# Side-chain changes in a minibinder against an Actinomadura head-tail adaptor protein

The surface covered on the target, a head-tail adaptor protein from Actinomadura, comprised a hydrophobic helix near the N terminus, a strand with exposed backbone, and a loop bearing proline and tyrosine. The 94-residue minibinder met it mainly with helices 2, 3 and 4. All structures and interface effects were computed, not measured.

Target: MGNPVGAVMGLLAATLGPDSLTVIQPGPTDAHGDPAGPDARALVAGCQVQPAGSTENNDSGDTVTTRMRVYAPAYAPVTATSRIEWNTLPWDVEGEPQVWPGPTGAPHHMEFVIVRTTG

Starting binder: SRAKEKVVEKIEKLLRKYFPGISEKTVEEIVENKRNVLEMGDYDIKKLSDDQAVDLALFITRNMKALLEKNGIDPEKELEKIFEELLEFIKELR

Here is the predicted structure of the unmutated complex.
Amino acid sequence: MGNPVGAVMGLLAATLGPDSLTVIQPGPTDAHGDPAGPDARALVAGCQVQPAGSTENNDSGDTVTTRMRVYAPAYAPVTATSRIEWNTLPWDVEGEPQVWPGPTGAPHHMEFVIVRTTG
Amino acid sequence: SRAKEKVVEKIEKLLRKYFPGISEKTVEEIVENKRNVLEMGDYDIKKLSDDQAVDLALFITRNMKALLEKNGIDPEKELEKIFEELLEFIKELR
């Protein structure tokens, strides 16, 4: 089968979703715990971010933990220690990101939860 | 790694080749972002299968598209050629 000129453009447009996020790797610290270099920031486009639940601490009703499930491209540089900036807010990665195979068995996307606590 | 550095250099050349009016600020932003994306990844470019090389090239090109659009550049006409050149370059690095 021939590949029409638009076949690559179809692949480039076929993303998991419309969301972009920034993956943050904290910069190094010195022996005193002070910053010794800048954070590294990497945009990851083509993600889908979905609600994954929220909890409220009922002792005073003044803290809320919000969870979002993220589907990201398989090469997104996200680890369990990554911080995420999404929707202009900081989020932490909860647990280990999981890489899922696609229909052909090749790595297709990764999935992880991000969490933010407010209060 | 040296292979990831060469990919970043190629990305800069592609930006200047296909978008000759691109500002230096936009080039610096995209190049720094791509450097970070590649260096944060724990994969070895020299060990990628053909399918993995395609997926990496798609990932980089989609991210480049988003950054160009954020900066007011519509890359629709150029993306296919950029992807093809980037993929060929990645395969040659193996």
């Amino acid at each position: 089968m021939g590949n029409p000129v638009g076949a690559v453009m179809g692949l480039l447009a076929a993303t998991l979703g419309p969301d972009s996020l920034t993956v943050i790797q904290p910069g190094p610290t010195d022996a005193h715990g002070d910053p010794a270099g800048p954070d590294a920031r990497a945009l990851v486009a083509g993600c889908q971010v979905q609600p994954a639940g929220s909890t409220e601490n009922n002792d005073s009703g003044d803290t809320v933990t919000t969870r979002m499930r993220v589907y990201a491209p398989a090469y997104a540089p996200v680890t369990a220690t990554s911080r995420i900036e999404w929707n202009t807010l900081p989020w932490d990665v909860e647990g280990e990101p999981q890489v899922w195979p696609g229909p052909t068995g090749a790595p297709h996307h990764m999935e992880f939860v991000i969490v933010r606590t407010t209060g | 790694s040296r292979a990831k550095e060469k990919v970043v250099e190629k990305i800069e050349k592609l930006l200047r080749k296909y978008f000759p009016g691109i500002s230096e600020k936009t080039v610096e932003e995209i190049v720094e972002n791509k450097r970070n994306v590649l260096e944060m990844g724990d994969y070895d470019i020299k060990k990628l299968s053909d399918d993995q090389a395609v997926d990496l090239a798609l990932f980089i090109t989609r991210n480049m598209k988003a950054l160009l659009e954020k900066n007011g550049i519509d890359p629709e006409k150029e993306l296919e050629k950029i992807f093809e050149e980037l993929l060929e370059f990645i395969k040659e690095l193996r």

Each trial altered the working design, the best binder so far. Changed positions always belong to the binder.

## Around the target's strand and tyrosine loop

Trial 1 changed A to F at position 66, in helix 3, where alanine only grazed target L43 and A45. The swap left an equally good predicted binder and was not kept. Phenylalanine packed against both residues, but small contact losses nearby may have offset this.

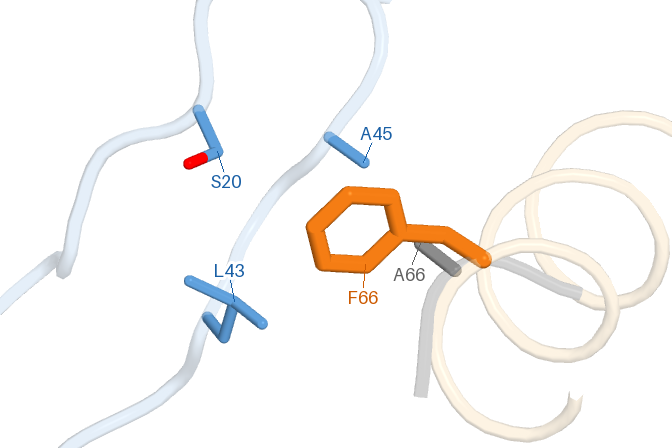
A to F at position 66 near target L43 and A45, with the old side chain gray, the new one orange and target residues blue. Here and below, any dashes link polar atoms that lie close in one sampled model; the discussion ignores those that don't recur across predictions.

Trial 2 changed G to R at position 41, a loop residue with little contact beyond brushing target P77. The binder was predicted to bind less strongly. Arginine packed on P77 and hydrogen-bonded to the target backbone at A74 and A76, but binder Q52 lost its backbone bond to target Y75. The loop may have needed glycine's conformational freedom.

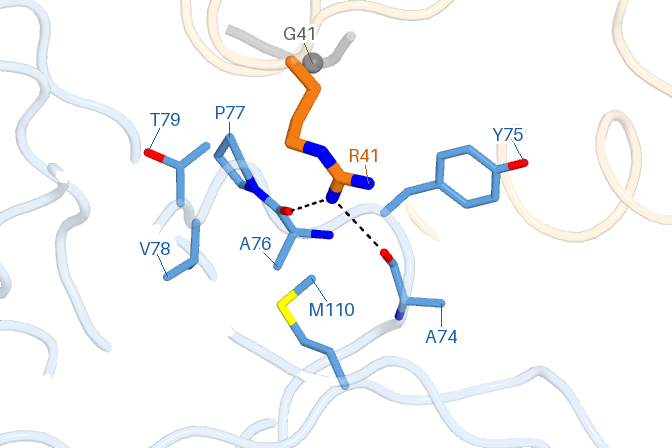
G to R at position 41, with target A74, A76 and P77.

Trial 3 changed L to V at position 58, F to L at position 59 and E to K at position 80. L58 had packed on target L11 and L12, F59 on target P73, Y75 and A76, and E80 on target V8 and M9. Modelled binding dropped sharply. V58 no longer reached L12, L59 lost A76, and K80 scarcely met the target. Thinner packing at several sites probably contributed, though no change was isolated.

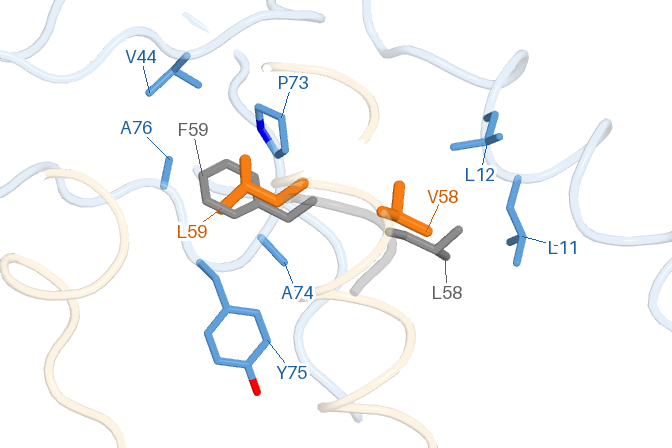
F to L at position 59 and L to V at position 58, with target L11, L12, P73 and Y75.

Trial 4 changed V to N at position 37, in helix 2, where valine packed on target A42. This seemed to help predicted binding and was carried forward. Asparagine kept that contact, reached target P77 and hydrogen-bonded to the backbone of target L43, as binder K34 now also did. An amide likely suited this site because it can satisfy exposed strand backbone, which valine's side chain cannot.

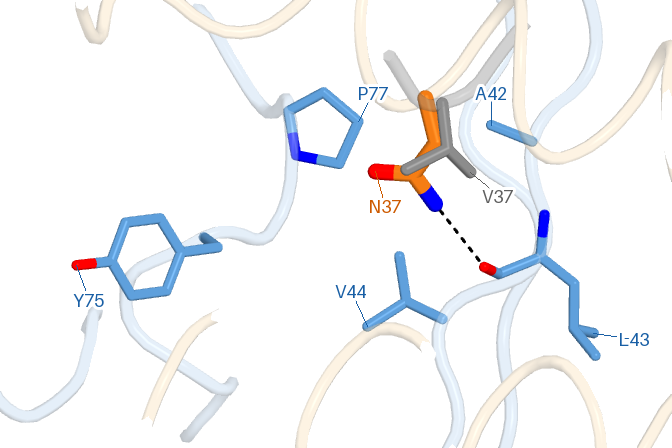
V to N at position 37, with target A42, L43 and P77.

Trial 5 changed D to E at position 55, in helix 3, which packed on target Y75. Computed binding strength persisted, and the change was set aside. Glutamate lay against the same ring, so either acid appeared to fit.

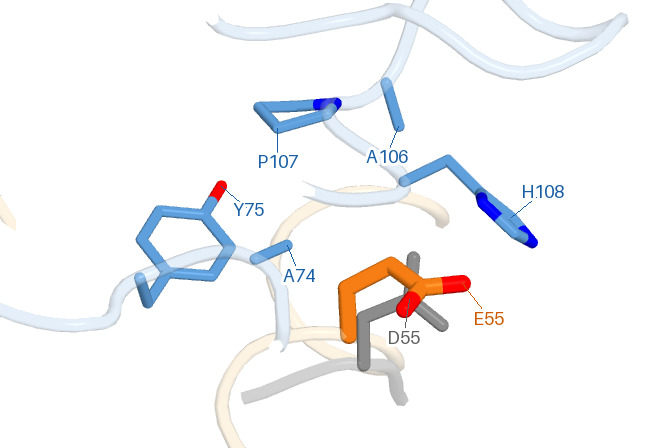
D to E at position 55, beside target Y75.

## The target's N-terminal helix and strand edge

Trial 6 changed N to A at position 37, M to A at position 40 and R to H at position 62. N37 had bonded to target L43, M40 had spanned target Q25, A40 to A42 and P77, and R62 had bonded to the target backbone at L11, L12 and A14. Against the working design, the variant likely lost on predicted binding. Those hydrogen bonds disappeared, and alanine at position 40 retained only Q25 and P77. The shorter side chains apparently lacked the reach or bonding groups, but their separate costs were unresolved.

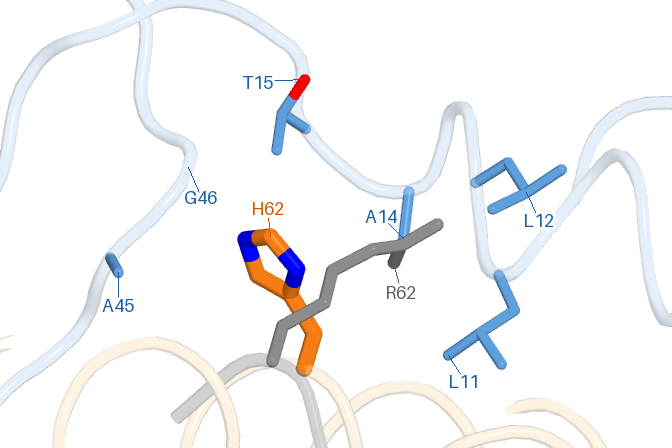
R to H at position 62, with target L11, L12, A14 and T15.

Trial 7 changed T to V at position 61, in helix 3, which packed on target L12. The swap left a weaker predicted binder. Valine still packed on L12, and although some contacts elsewhere lapsed, the cause was unclear.

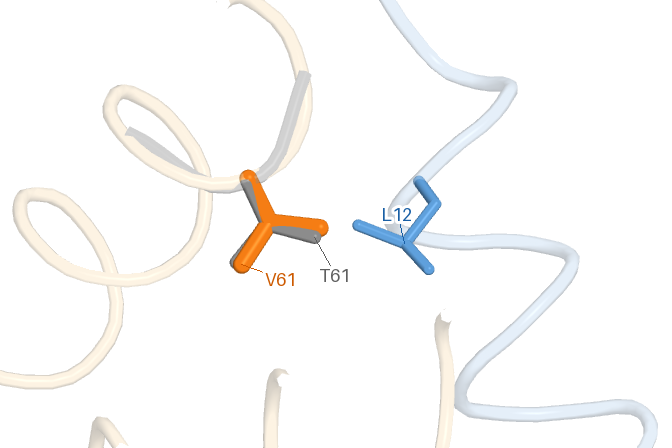
T to V at position 61, beside target L12.

Trial 8 changed N to Y at position 36, in helix 2, where asparagine packed on target A40 and R41 and bonded to the R41 backbone. The binder was expected to bind far less strongly. Tyrosine retained only A40, and binder K34 and N37 lost their bonds to target L43. The bulky ring probably pushed neighbouring groups off the strand, besides removing a useful amide.

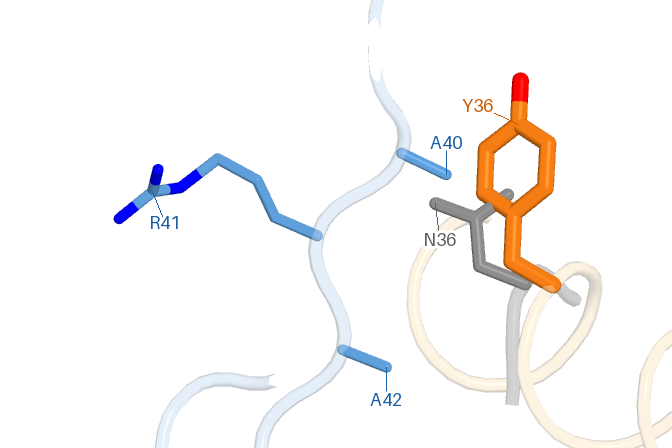
N to Y at position 36, with target A40, R41 and A42.

Trial 9 changed L to Y at position 58, A to L at position 66 and E to D at position 76. L58 had packed on target L11 and L12, while A66 had only skimmed target L43 and A45, and E76 target M9. Modelled binding fell steeply. Y58 kept its packing and added a bond to the L11 backbone, L66 packed on A45, and D76 remained marginal. However, binder N33, K34 and N36 lost contacts along the target strand, suggesting that added bulk shifted the binder.

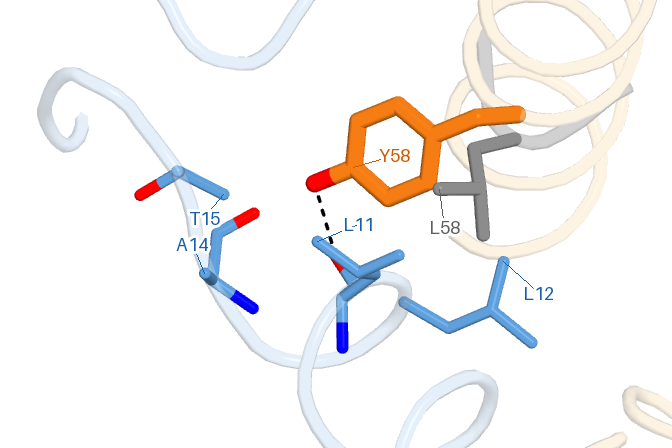
L to Y at position 58, with target L11 and L12.

## The face over the target's Y75

Trial 10 changed N to M at position 37, Y to G at position 43 and F to L at position 59. N37 had bonded to target L43, Y43 had packed on target Y75, and F59 on target V44, P73, Y75 and A76. The combination seemed to hurt predicted binding. M37 touched only target P77, G43 made no lasting contact, and L59 gave up V44 and A76. Any of these losses could have been responsible.

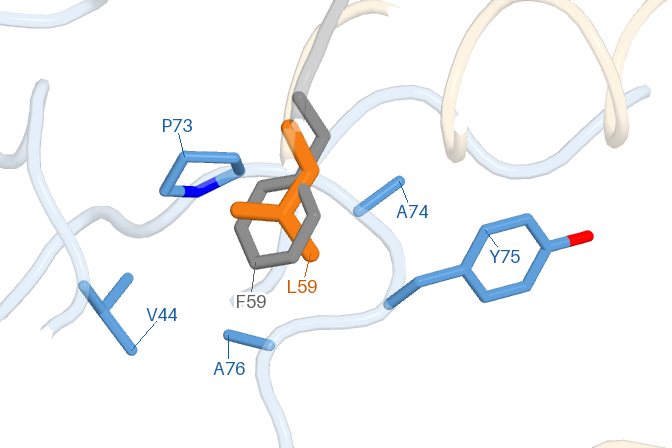
F to L at position 59, with target V44, P73, Y75 and A76.

Trial 11 changed D to E at position 55, F to Q at position 59 and A to V at position 66. D55 had packed on target Y75, F59 on target V44, P73, Y75 and A76, and A66 had hardly reached target L43 and A45. Computed binding strength grew, and all three changes were carried forward.

E55 stayed on Y75, Q59 packed on P73 and Y75 and bonded to the Y75 backbone, and V66 packed on L43 and A45. Since E55 alone had been neutral, the gain plausibly involved the new amide, the compact hydrophobic valine, or both.

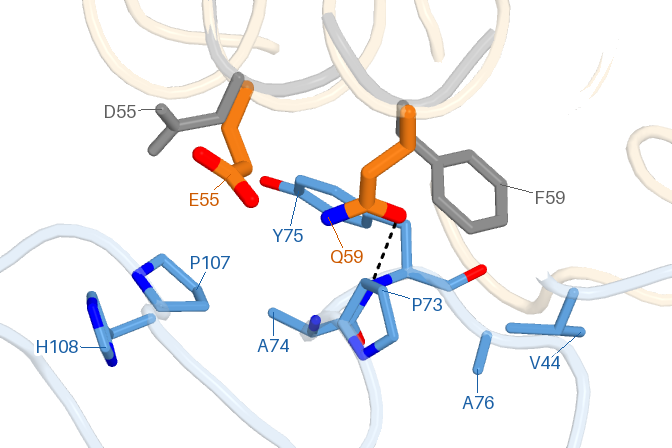
F to Q at position 59 and D to E at position 55, with target P73 and Y75.

## Outlying positions and the rim

Trial 12 changed T to A at position 26, a helix 2 residue with no sustained target contact. It roughly tied with the working design on predicted binding and was not adopted. Alanine likewise stayed clear of the target.

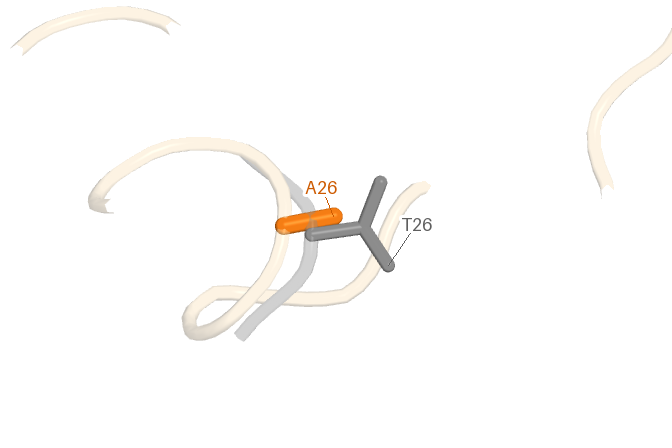
T to A at position 26, with no target residue near enough to draw.

Trial 13 changed K to I at position 4, Q to E at position 52 and T to V at position 61. K4 lay off the interface, Q52 packed on target Y75 and P107, and T61 on target L12. The swaps left a weaker predicted binder. I4 remained distant, V61 stayed on L12, E52 only brushed Y75, and binder Q59 lost its bond to Y75. V61 had already been unfavorable alone, so E52 was not necessarily at fault.

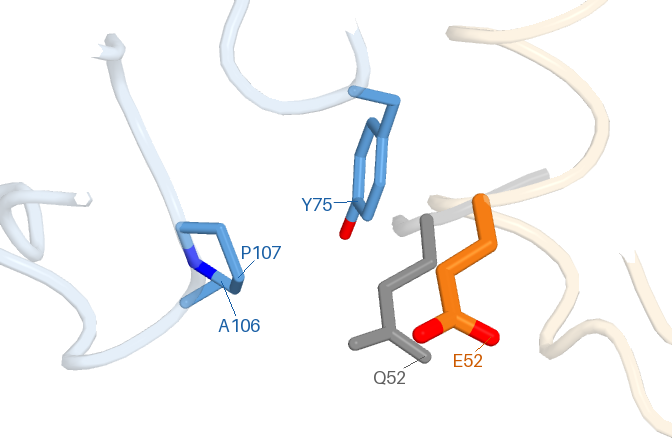
Q to E at position 52, with target Y75 and P107.

Trial 14 changed L to V at position 56, in helix 3, which packed on target Y75. The binder was predicted to bind about as strongly, and leucine stayed. Valine still met the ring, and binder Q52 gained a hydrogen bond to Y75 as Q59 lost its own, perhaps an even exchange.

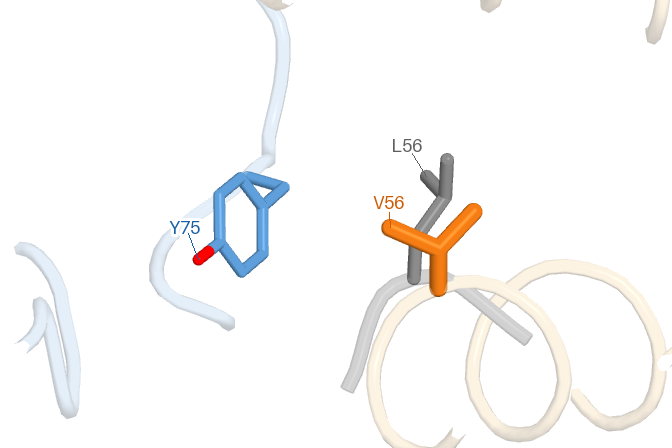
L to V at position 56, beside target Y75.

Trial 15 changed Y to V at position 43, D to E at position 51 and E to S at position 92. Y43 had packed on target Y75, D51 had grazed target T104, and E92 lay off the interface. Modelled binding held steady, and none was kept. V43 preserved the Y75 contact, suggesting that a ring was not essential there. E51 packed on and bonded to T104, while S92 stayed remote.

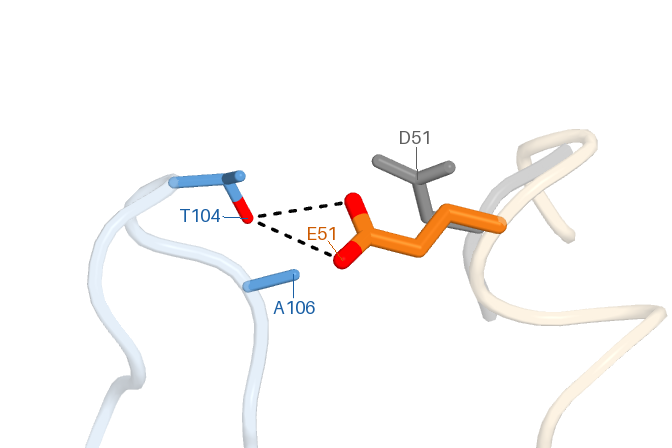
D to E at position 51, with target T104 and A106.

Trial 16 changed only D to E at position 51, in helix 3, where aspartate just reached target T104. This seemed neutral for predicted binding and was not retained. Glutamate bonded to T104 and packed on target A106, but a bond at the rim may gain little over bonding to water.

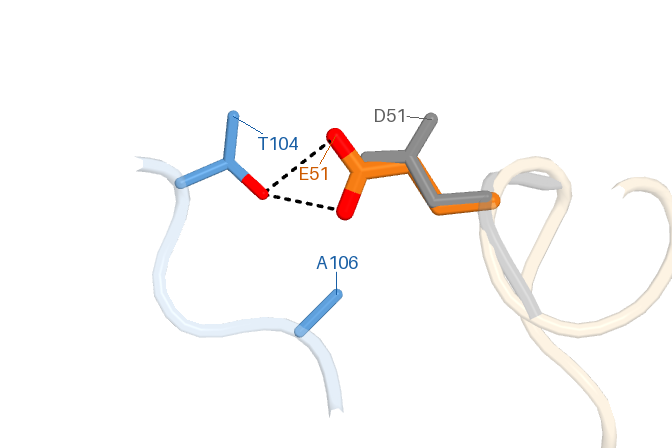
D to E at position 51 alone, with target T104 and A106.

Trial 17 changed K to E at position 13, in helix 1, away from the interface. Computed binding strength persisted, and lysine stayed. Glutamate made no stable contact either, which likely explains the indifference to charge.

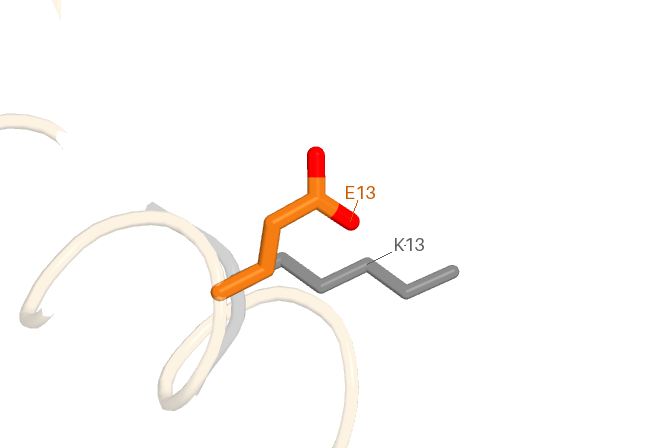
K to E at position 13, with no target residue close enough to show.

## What the target favors

The best design came from trial 11 and carried N37, E55, Q59 and V66. It was predicted to bind better than the starting binder, with a confidently modelled interface.

Final binder: SRAKEKVVEKIEKLLRKYFPGISEKTVEEIVENKRNNLEMGDYDIKKLSDDQAVELALQITRNMKVLLEKNGIDPEKELEKIFEELLEFIKELR

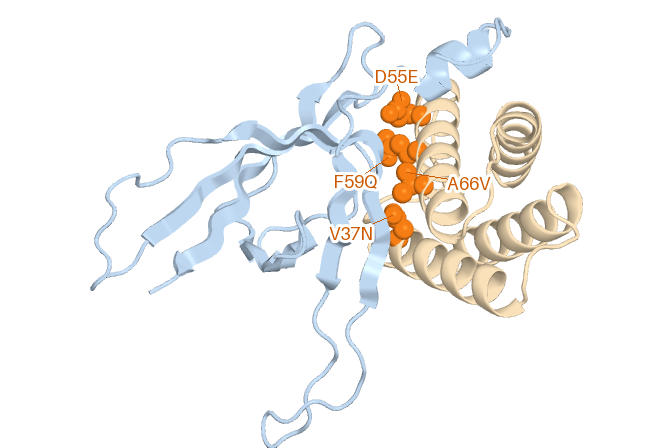
The final complex, with the target pale blue, the binder pale orange and the side chains that differ from the start as orange spheres.

The predictions favored compact amides facing the target's exposed strand. Binder N33, N36, N37 and N63 bonded to the backbone at target R41, L43 and A45, with the clearest evidence at positions 36 and 37. Binder M40 and V66 supplied hydrophobic packing alongside them.

Around target Y75, the favored design combined glutamine at position 59 with packing from binder Y43, Q52, E55 and L56. Position 55 accepted either acid, and positions 43 and 56 accepted valine. On the target's N-terminal helix, the models favored keeping leucine at position 58, threonine at position 61 and the long, backbone-bonding arginine at position 62, with binder E80 and F83 covering target V8.

The predictions argued against tyrosine at position 36, arginine in place of G41, valine at position 61 and shortening several interface side chains together. Variants replacing L58 also fared poorly, though always with other changes present. Extra hydrogen bonds did not by themselves ensure better predicted binding, whether at the rim or alongside losses elsewhere.